Reading nanobody changes against a cupin protein

The target is a cupin domain-containing protein, possibly one domain of it: MFCKSNSKKYKDLLPGIGMKAVVYGEKTLMTEFLLKCGSVLPPHEHIHEQTGYLVSGKILLTFEGETYEVNPGDSWNIPGGVIHSAEALEDSVAIEVFTPRREEYLE

The starting binder is a 123-residue nanobody: QVQLQESGGGLVQPGGSLRLSCAASGDISNARYTGWYRQAPGHQRELVAVKLSDGTTYYTESVKGRFTISRDNARKMVYLQMNSLKPEDTAVYYCNAGLLYRDSDEPKLYFYWGQGTQVTVSS

The site spans target strands, including Leu14, Val40, Leu60, Thr62 and Glu87, and loops carrying Pro15, Pro42 and Pro43. All three binder CDRs and part of the framework reach it. Numbering is sequential along each chain, rather than by an antibody scheme.

Every structure here is computed, and the verdicts reflect predicted interfaces, not measured affinities. Each mutant changes the binder and is compared with the running best, initially the starting design.

Q: What does L109V do in CDR3?

A: Predicted binding is about unchanged. Like leucine, valine rests against target Thr62 and keeps a backbone hydrogen bond to target Thr67, so the shorter side chain seems sufficient. The starting design remains the running best.

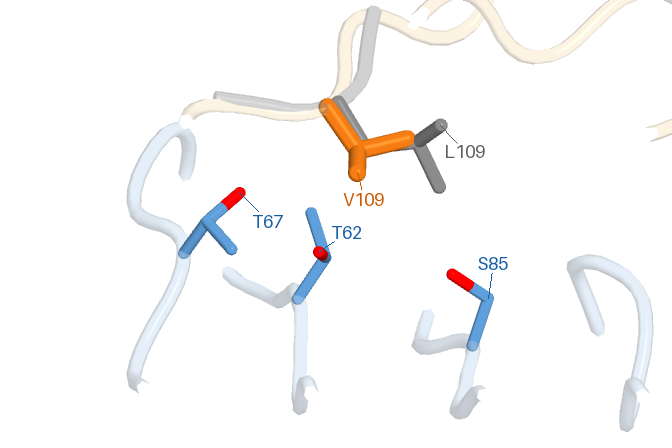
L109V beside target Thr62, Thr67 and Ser85, with the old side chain gray, the new one orange and target residues blue. Throughout, dashed lines are the polar contacts of just the one model drawn; some don't hold up in repeat predictions, and the text doesn't count them.

Q: How does T57E in CDR2 fare with N96L in CDR3?

A: The pair ranks far worse, with no reliable docking. Binder Thr57 only grazes target Pro15, as binder Asn96 does target Pro43. Such light contacts explain little, and neither change can be singled out.

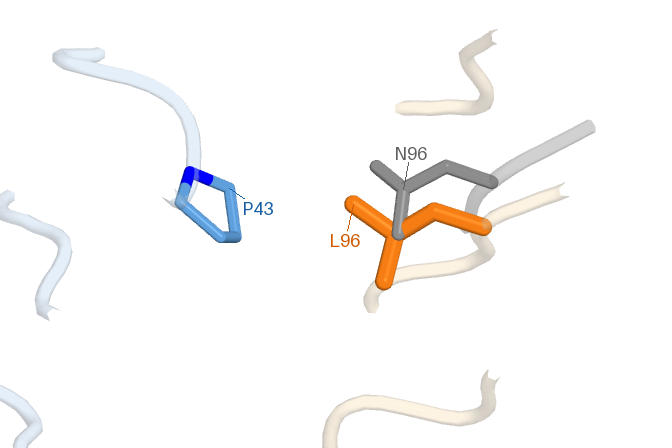
N96L near target Pro43.

Q: What follows from L52H in CDR2?

A: Computed binding goes down sharply. Binder Leu52 lies against target Val40, whereas the histidine mutant cannot be placed with confidence. A polar ring probably suits this nonpolar contact poorly.

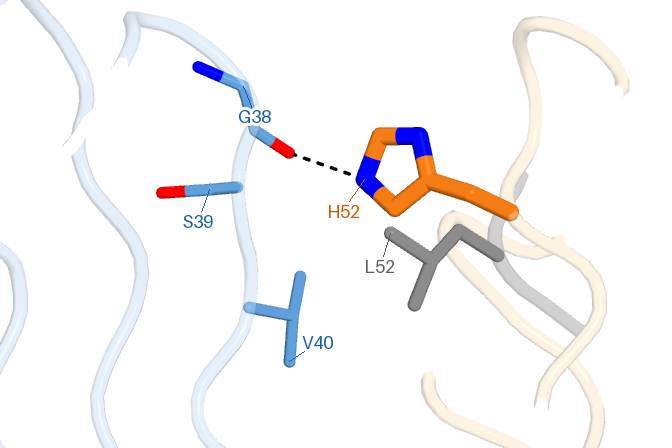
L52H with target Gly38, Ser39 and Val40.

Q: How does Y58W in CDR2 fare with E106R in CDR3?

A: This mutant ranks better and becomes the running best, carrying both changes forward. Tryptophan covers target Leu14 and Pro15 as tyrosine does, perhaps more fully with its broader ring. Binder position 106 has no lasting target contact either way, but its charge reversal could still matter, so the credit stays with the pair.

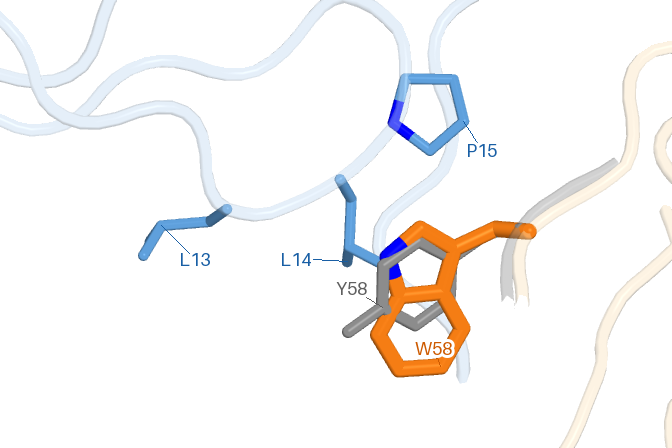
Y58W with target Leu13, Leu14 and Pro15.

Q: What does N96Y do in CDR3?

A: It falls far behind in the prediction. Asparagine merely brushes target Pro43, yet tyrosine leaves no dependable model of the complex. The position may need a compact polar side chain.

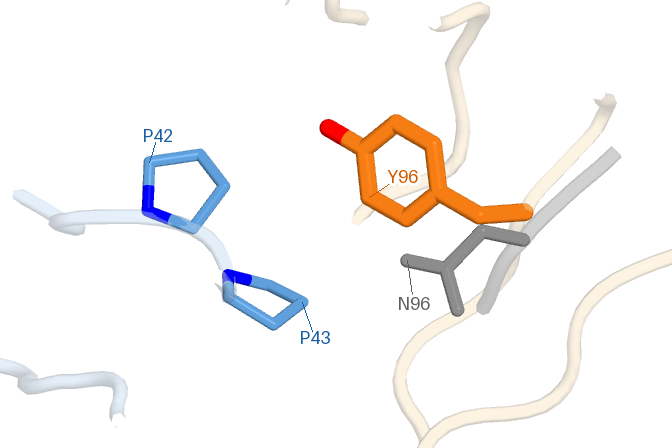
N96Y near target Pro42 and Pro43.

Q: What happens with Y33R in CDR1 plus L109V?

A: Predicted binding is greatly reduced, and the docking is uncertain. In the running best, binder Tyr33 lies across target Val40, Pro42 and Pro43, while binder Leu109 meets target Thr62 and Thr67. Since L109V alone is neutral in the starting design, the likelier cause is a charged chain replacing the ring.

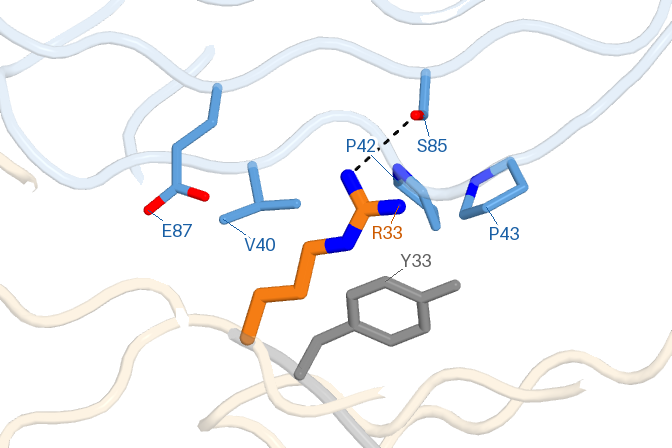
Y33R with target Val40, Pro42, Pro43, Ser85 and Glu87.

Q: How does Y33Q fare with K108E in CDR3?

A: The mutant is a much poorer predicted binder, with no trustworthy placement. It removes the ring over target Val40 and the neighbouring prolines, and reverses the charge of binder Lys108, which hydrogen-bonds to the backbone of target Gly65. Either could be responsible.

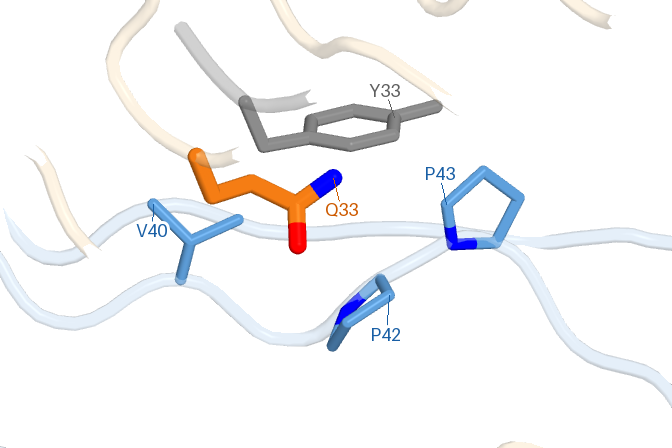
Y33Q with target Val40, Pro42 and Pro43.

Q: What does Y33S do?

A: It ranks far worse. Serine still meets target Val40 but loses target Pro42 and Pro43, suggesting that a ring's breadth matters here. Binder Phe111 picks up target Pro42 as binder Val50 lets go of it, and binder Leu109 and Phe111 both leave target Thr62.

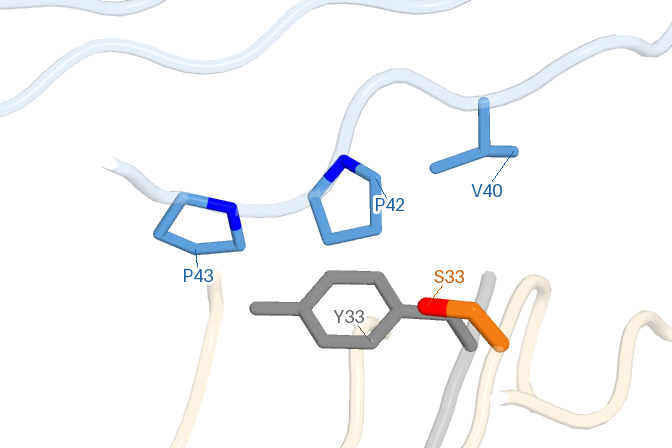
Y33S with target Val40, Pro42 and Pro43.

Q: What follows from W58F with K108S?

A: Computed binding drops steeply, and no convincing complex emerges. The ring over target Leu14 and Pro15 shrinks, and the lysine bonded to target Gly65 gives way to a short, uncharged residue. Their effects cannot be separated.

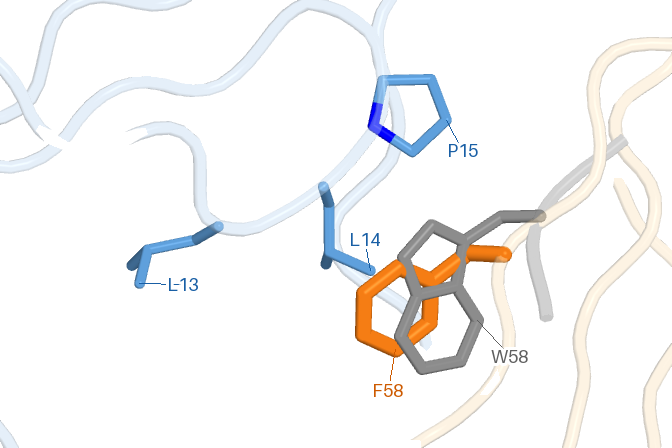
W58F with target Leu13, Leu14 and Pro15.

Q: How does Y33F fare with P107A in CDR3?

A: The pair comes out about level in the prediction and is not kept. Phenylalanine holds target Val40 and Pro43, though not Pro42, suggesting that the ring matters more than tyrosine's hydroxyl. Binder Pro107 rests on target Leu60, whereas alanine only skims target Thr67.

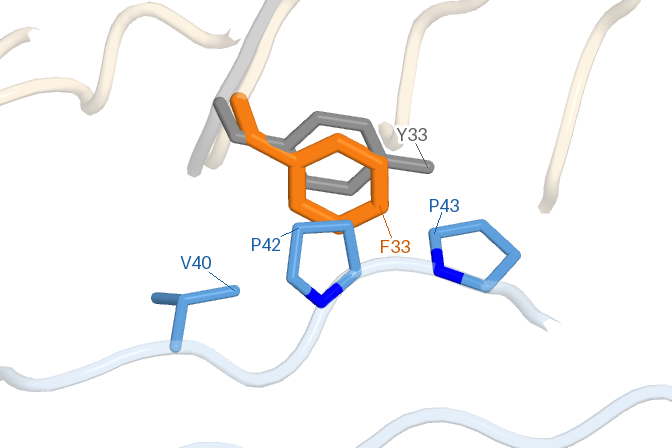
Y33F with target Val40, Pro42 and Pro43.

Q: What does T56S do in CDR2?

A: Predicted binding is reduced. Threonine sits against target Pro15, while serine hardly reaches it. The missing methyl group probably supplies that nonpolar contact.

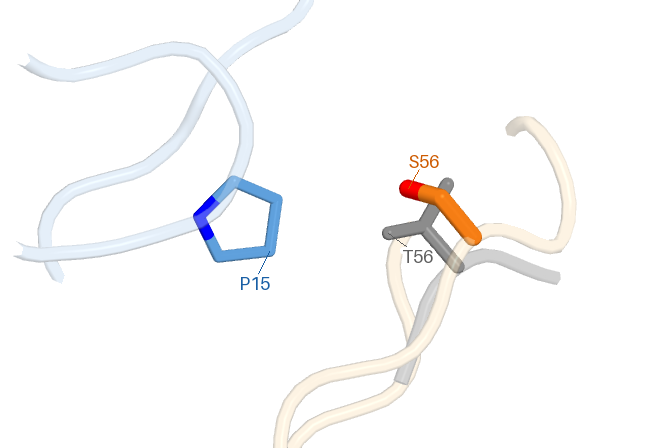
T56S beside target Pro15.

Q: What happens with R32F in CDR1?

A: The mutant comes out far behind in the prediction and has no reliable docking. Binder Arg32 forms a salt bridge with target Glu87. Phenylalanine cannot pair with that negative charge, a plausible reason for the loss.

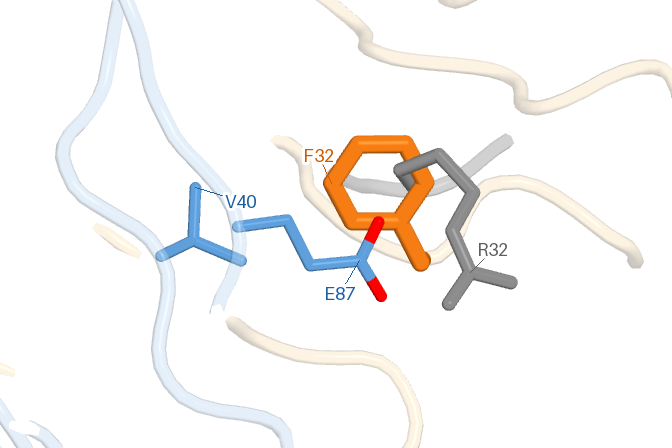
R32F with target Val40 and Glu87.

Q: What does L109M do?

A: Computed binding goes up, and Met109 joins the running best. Methionine keeps leucine's contact with target Thr62 and its backbone bond to target Thr67; its longer, flexible chain may fit more comfortably. Elsewhere, binder Arg102 regains the starting design's salt bridge to target Glu69, and binder Val50 leaves target Pro42.

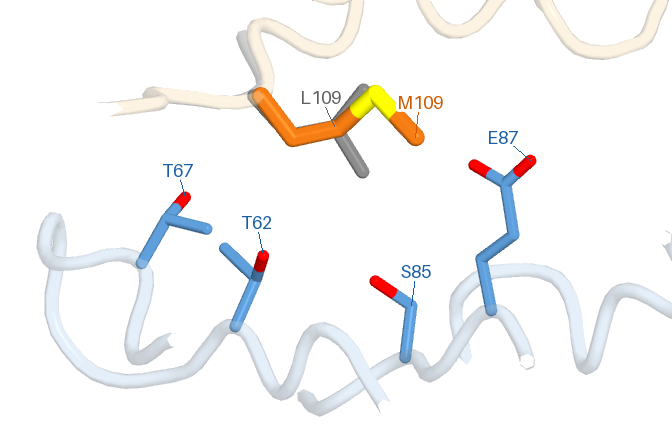
L109M with target Thr62, Thr67, Ser85 and Glu87.

Q: How does T56S fare with K108R?

A: The combination ranks worse. Arginine preserves lysine's bond to the backbone of target Gly65, and binder Trp58 gains one to the backbone of target Leu13. Serine again loosens the contact with target Pro15, which could account for the decline, given its effect alone.

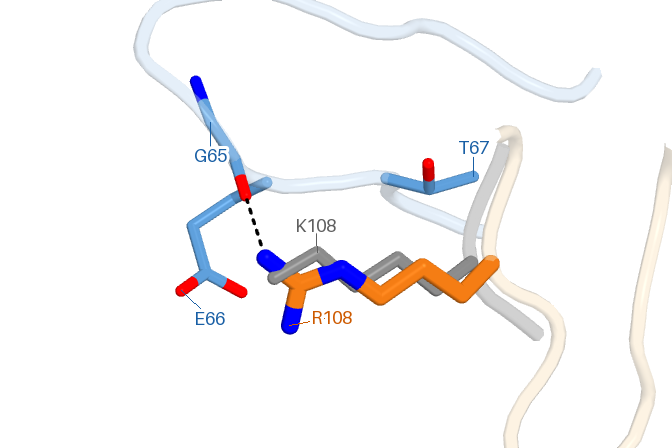
K108R with target Gly65, Glu66 and Thr67.

Q: What follows from T34V in CDR1?

A: The ranking hardly moves, and the change is not kept. Neither threonine nor the similarly sized valine stays in contact with the target. The salt bridge from binder Arg102 to target Glu69 disappears without evident cost.

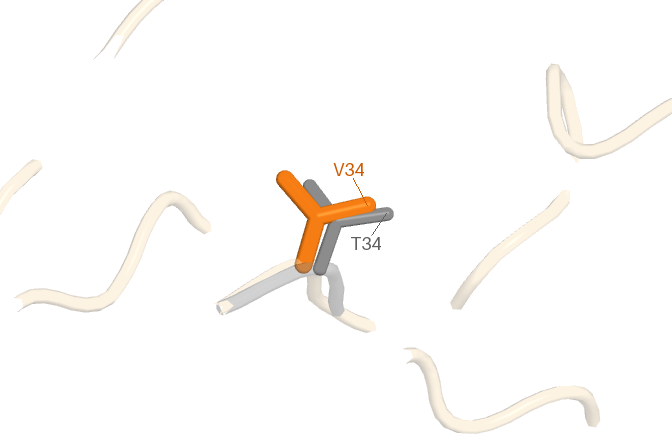
T34V, with no target residue near enough to draw.

Q: What does N30G do in CDR1?

A: Predicted binding stays about the same, as does the running best. Neither asparagine nor glycine steadily engages the target. Binder Trp58 gains a hydrogen bond to the backbone of target Leu13, while binder Arg102 loses its bridge to target Glu69.

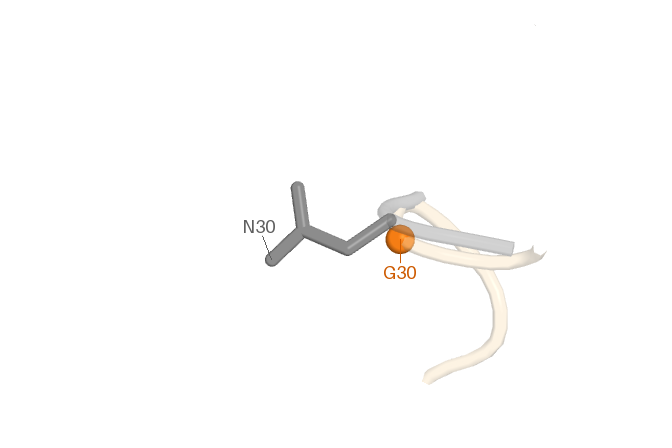
N30G, with no target residue near enough to draw.

Q: What happens with N96I?

A: It is a far poorer predicted binder. Isoleucine grazes target Pro42 instead of Pro43, and binder Phe111 gains contact with target Ile83. These shifts do not explain the drop. With leucine and tyrosine also in low-ranking mutants, asparagine's amide may help support the binder's own structure.

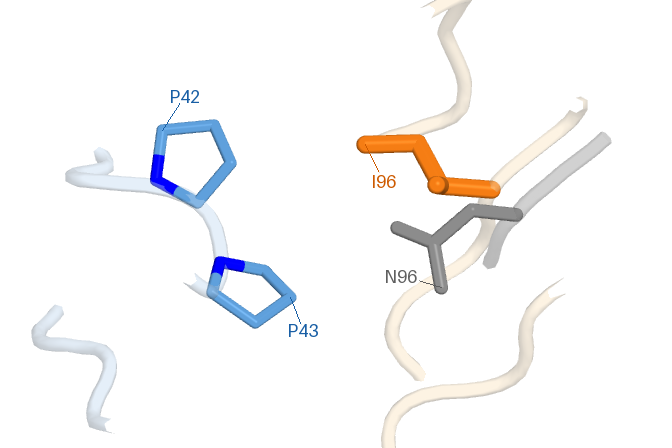
N96I near target Pro42 and Pro43.

Q: How does T56I fare with W58L?

A: Predicted binding is much reduced. Isoleucine keeps target Pro15, and leucine keeps target Leu14 and Pro15 while adding Pro42. Binder Val50 replaces binder Leu47 against target Pro42, binder Tyr37 settles on target Pro43, and binder Lys108 gains a salt bridge to target Glu66. The contacts leave the result unexplained; losing the broad ring may matter, but neither change is tested alone.

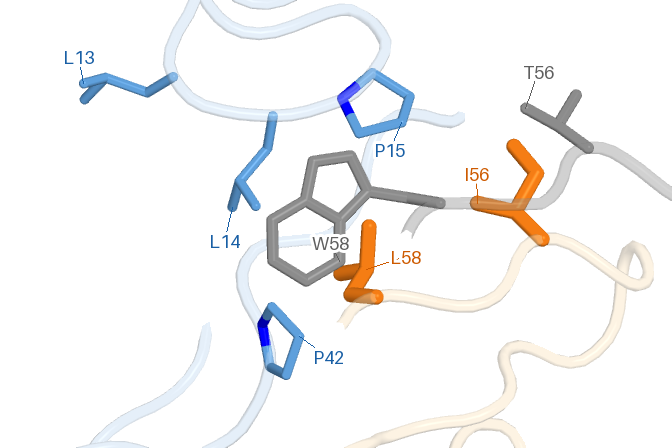
W58L and T56I with target Leu13, Leu14, Pro15 and Pro42.

Q: What does L52E do?

A: It ranks far worse. Glutamate retains leucine's contact with target Val40 and adds a hydrogen bond to its backbone, while binder Trp58 bonds to the backbone of target Leu13. As with histidine, polarity seems unwelcome here, and the new bonds may not repay the cost of shielding a charge from water.

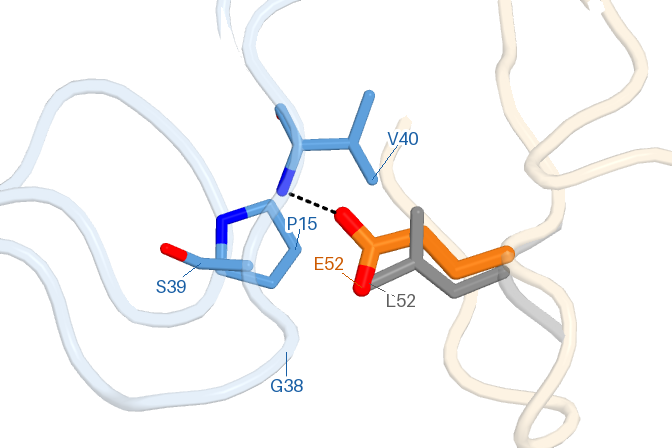
L52E with target Pro15, Gly38, Ser39 and Val40.

The best design overall carries Y58W, E106R and L109M. It ranks far better than the start and has a confidently predicted interface: QVQLQESGGGLVQPGGSLRLSCAASGDISNARYTGWYRQAPGHQRELVAVKLSDGTTWYTESVKGRFTISRDNARKMVYLQMNSLKPEDTAVYYCNAGLLYRDSDRPKMYFYWGQGTQVTVSS

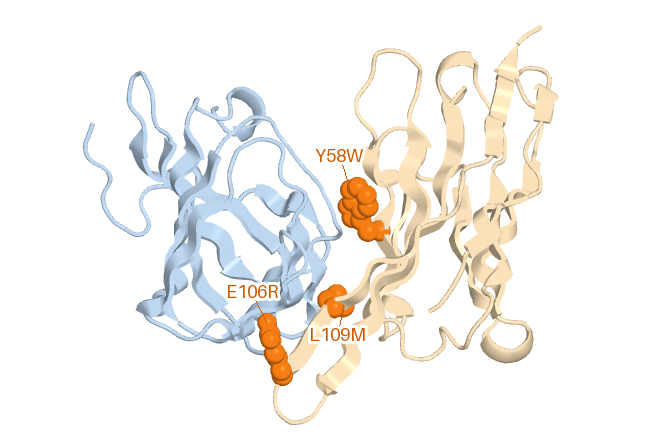
The final complex, with the target pale blue, the binder pale orange and side chains differing from the start as orange spheres.

The predictions favor nonpolar cover for the target's Val40 and prolines. That means an aromatic ring at binder position 33, leucine at 52, and threonine rather than serine at 56. Tryptophan at 58 appears to suit target Leu14 and Pro15, although its gain comes together with Arg106. Binder Tyr37, Leu47, Phe111 and Trp113 also meet the Pro42–Pro43 loop but go untested.

They also favor binder Arg32 opposite target Glu87, methionine at binder position 109 against target Thr62, and retaining binder Asn96 despite its faint contact. Binder Lys108 is a cautious choice to keep, since it is never changed alone. The main things to avoid are small or charged replacements for the ring at 33, polar residues at 52, hydrophobic ones at 96, and losing the positive charge at 32. An added hydrogen bond or salt bridge does not by itself ensure better predicted binding.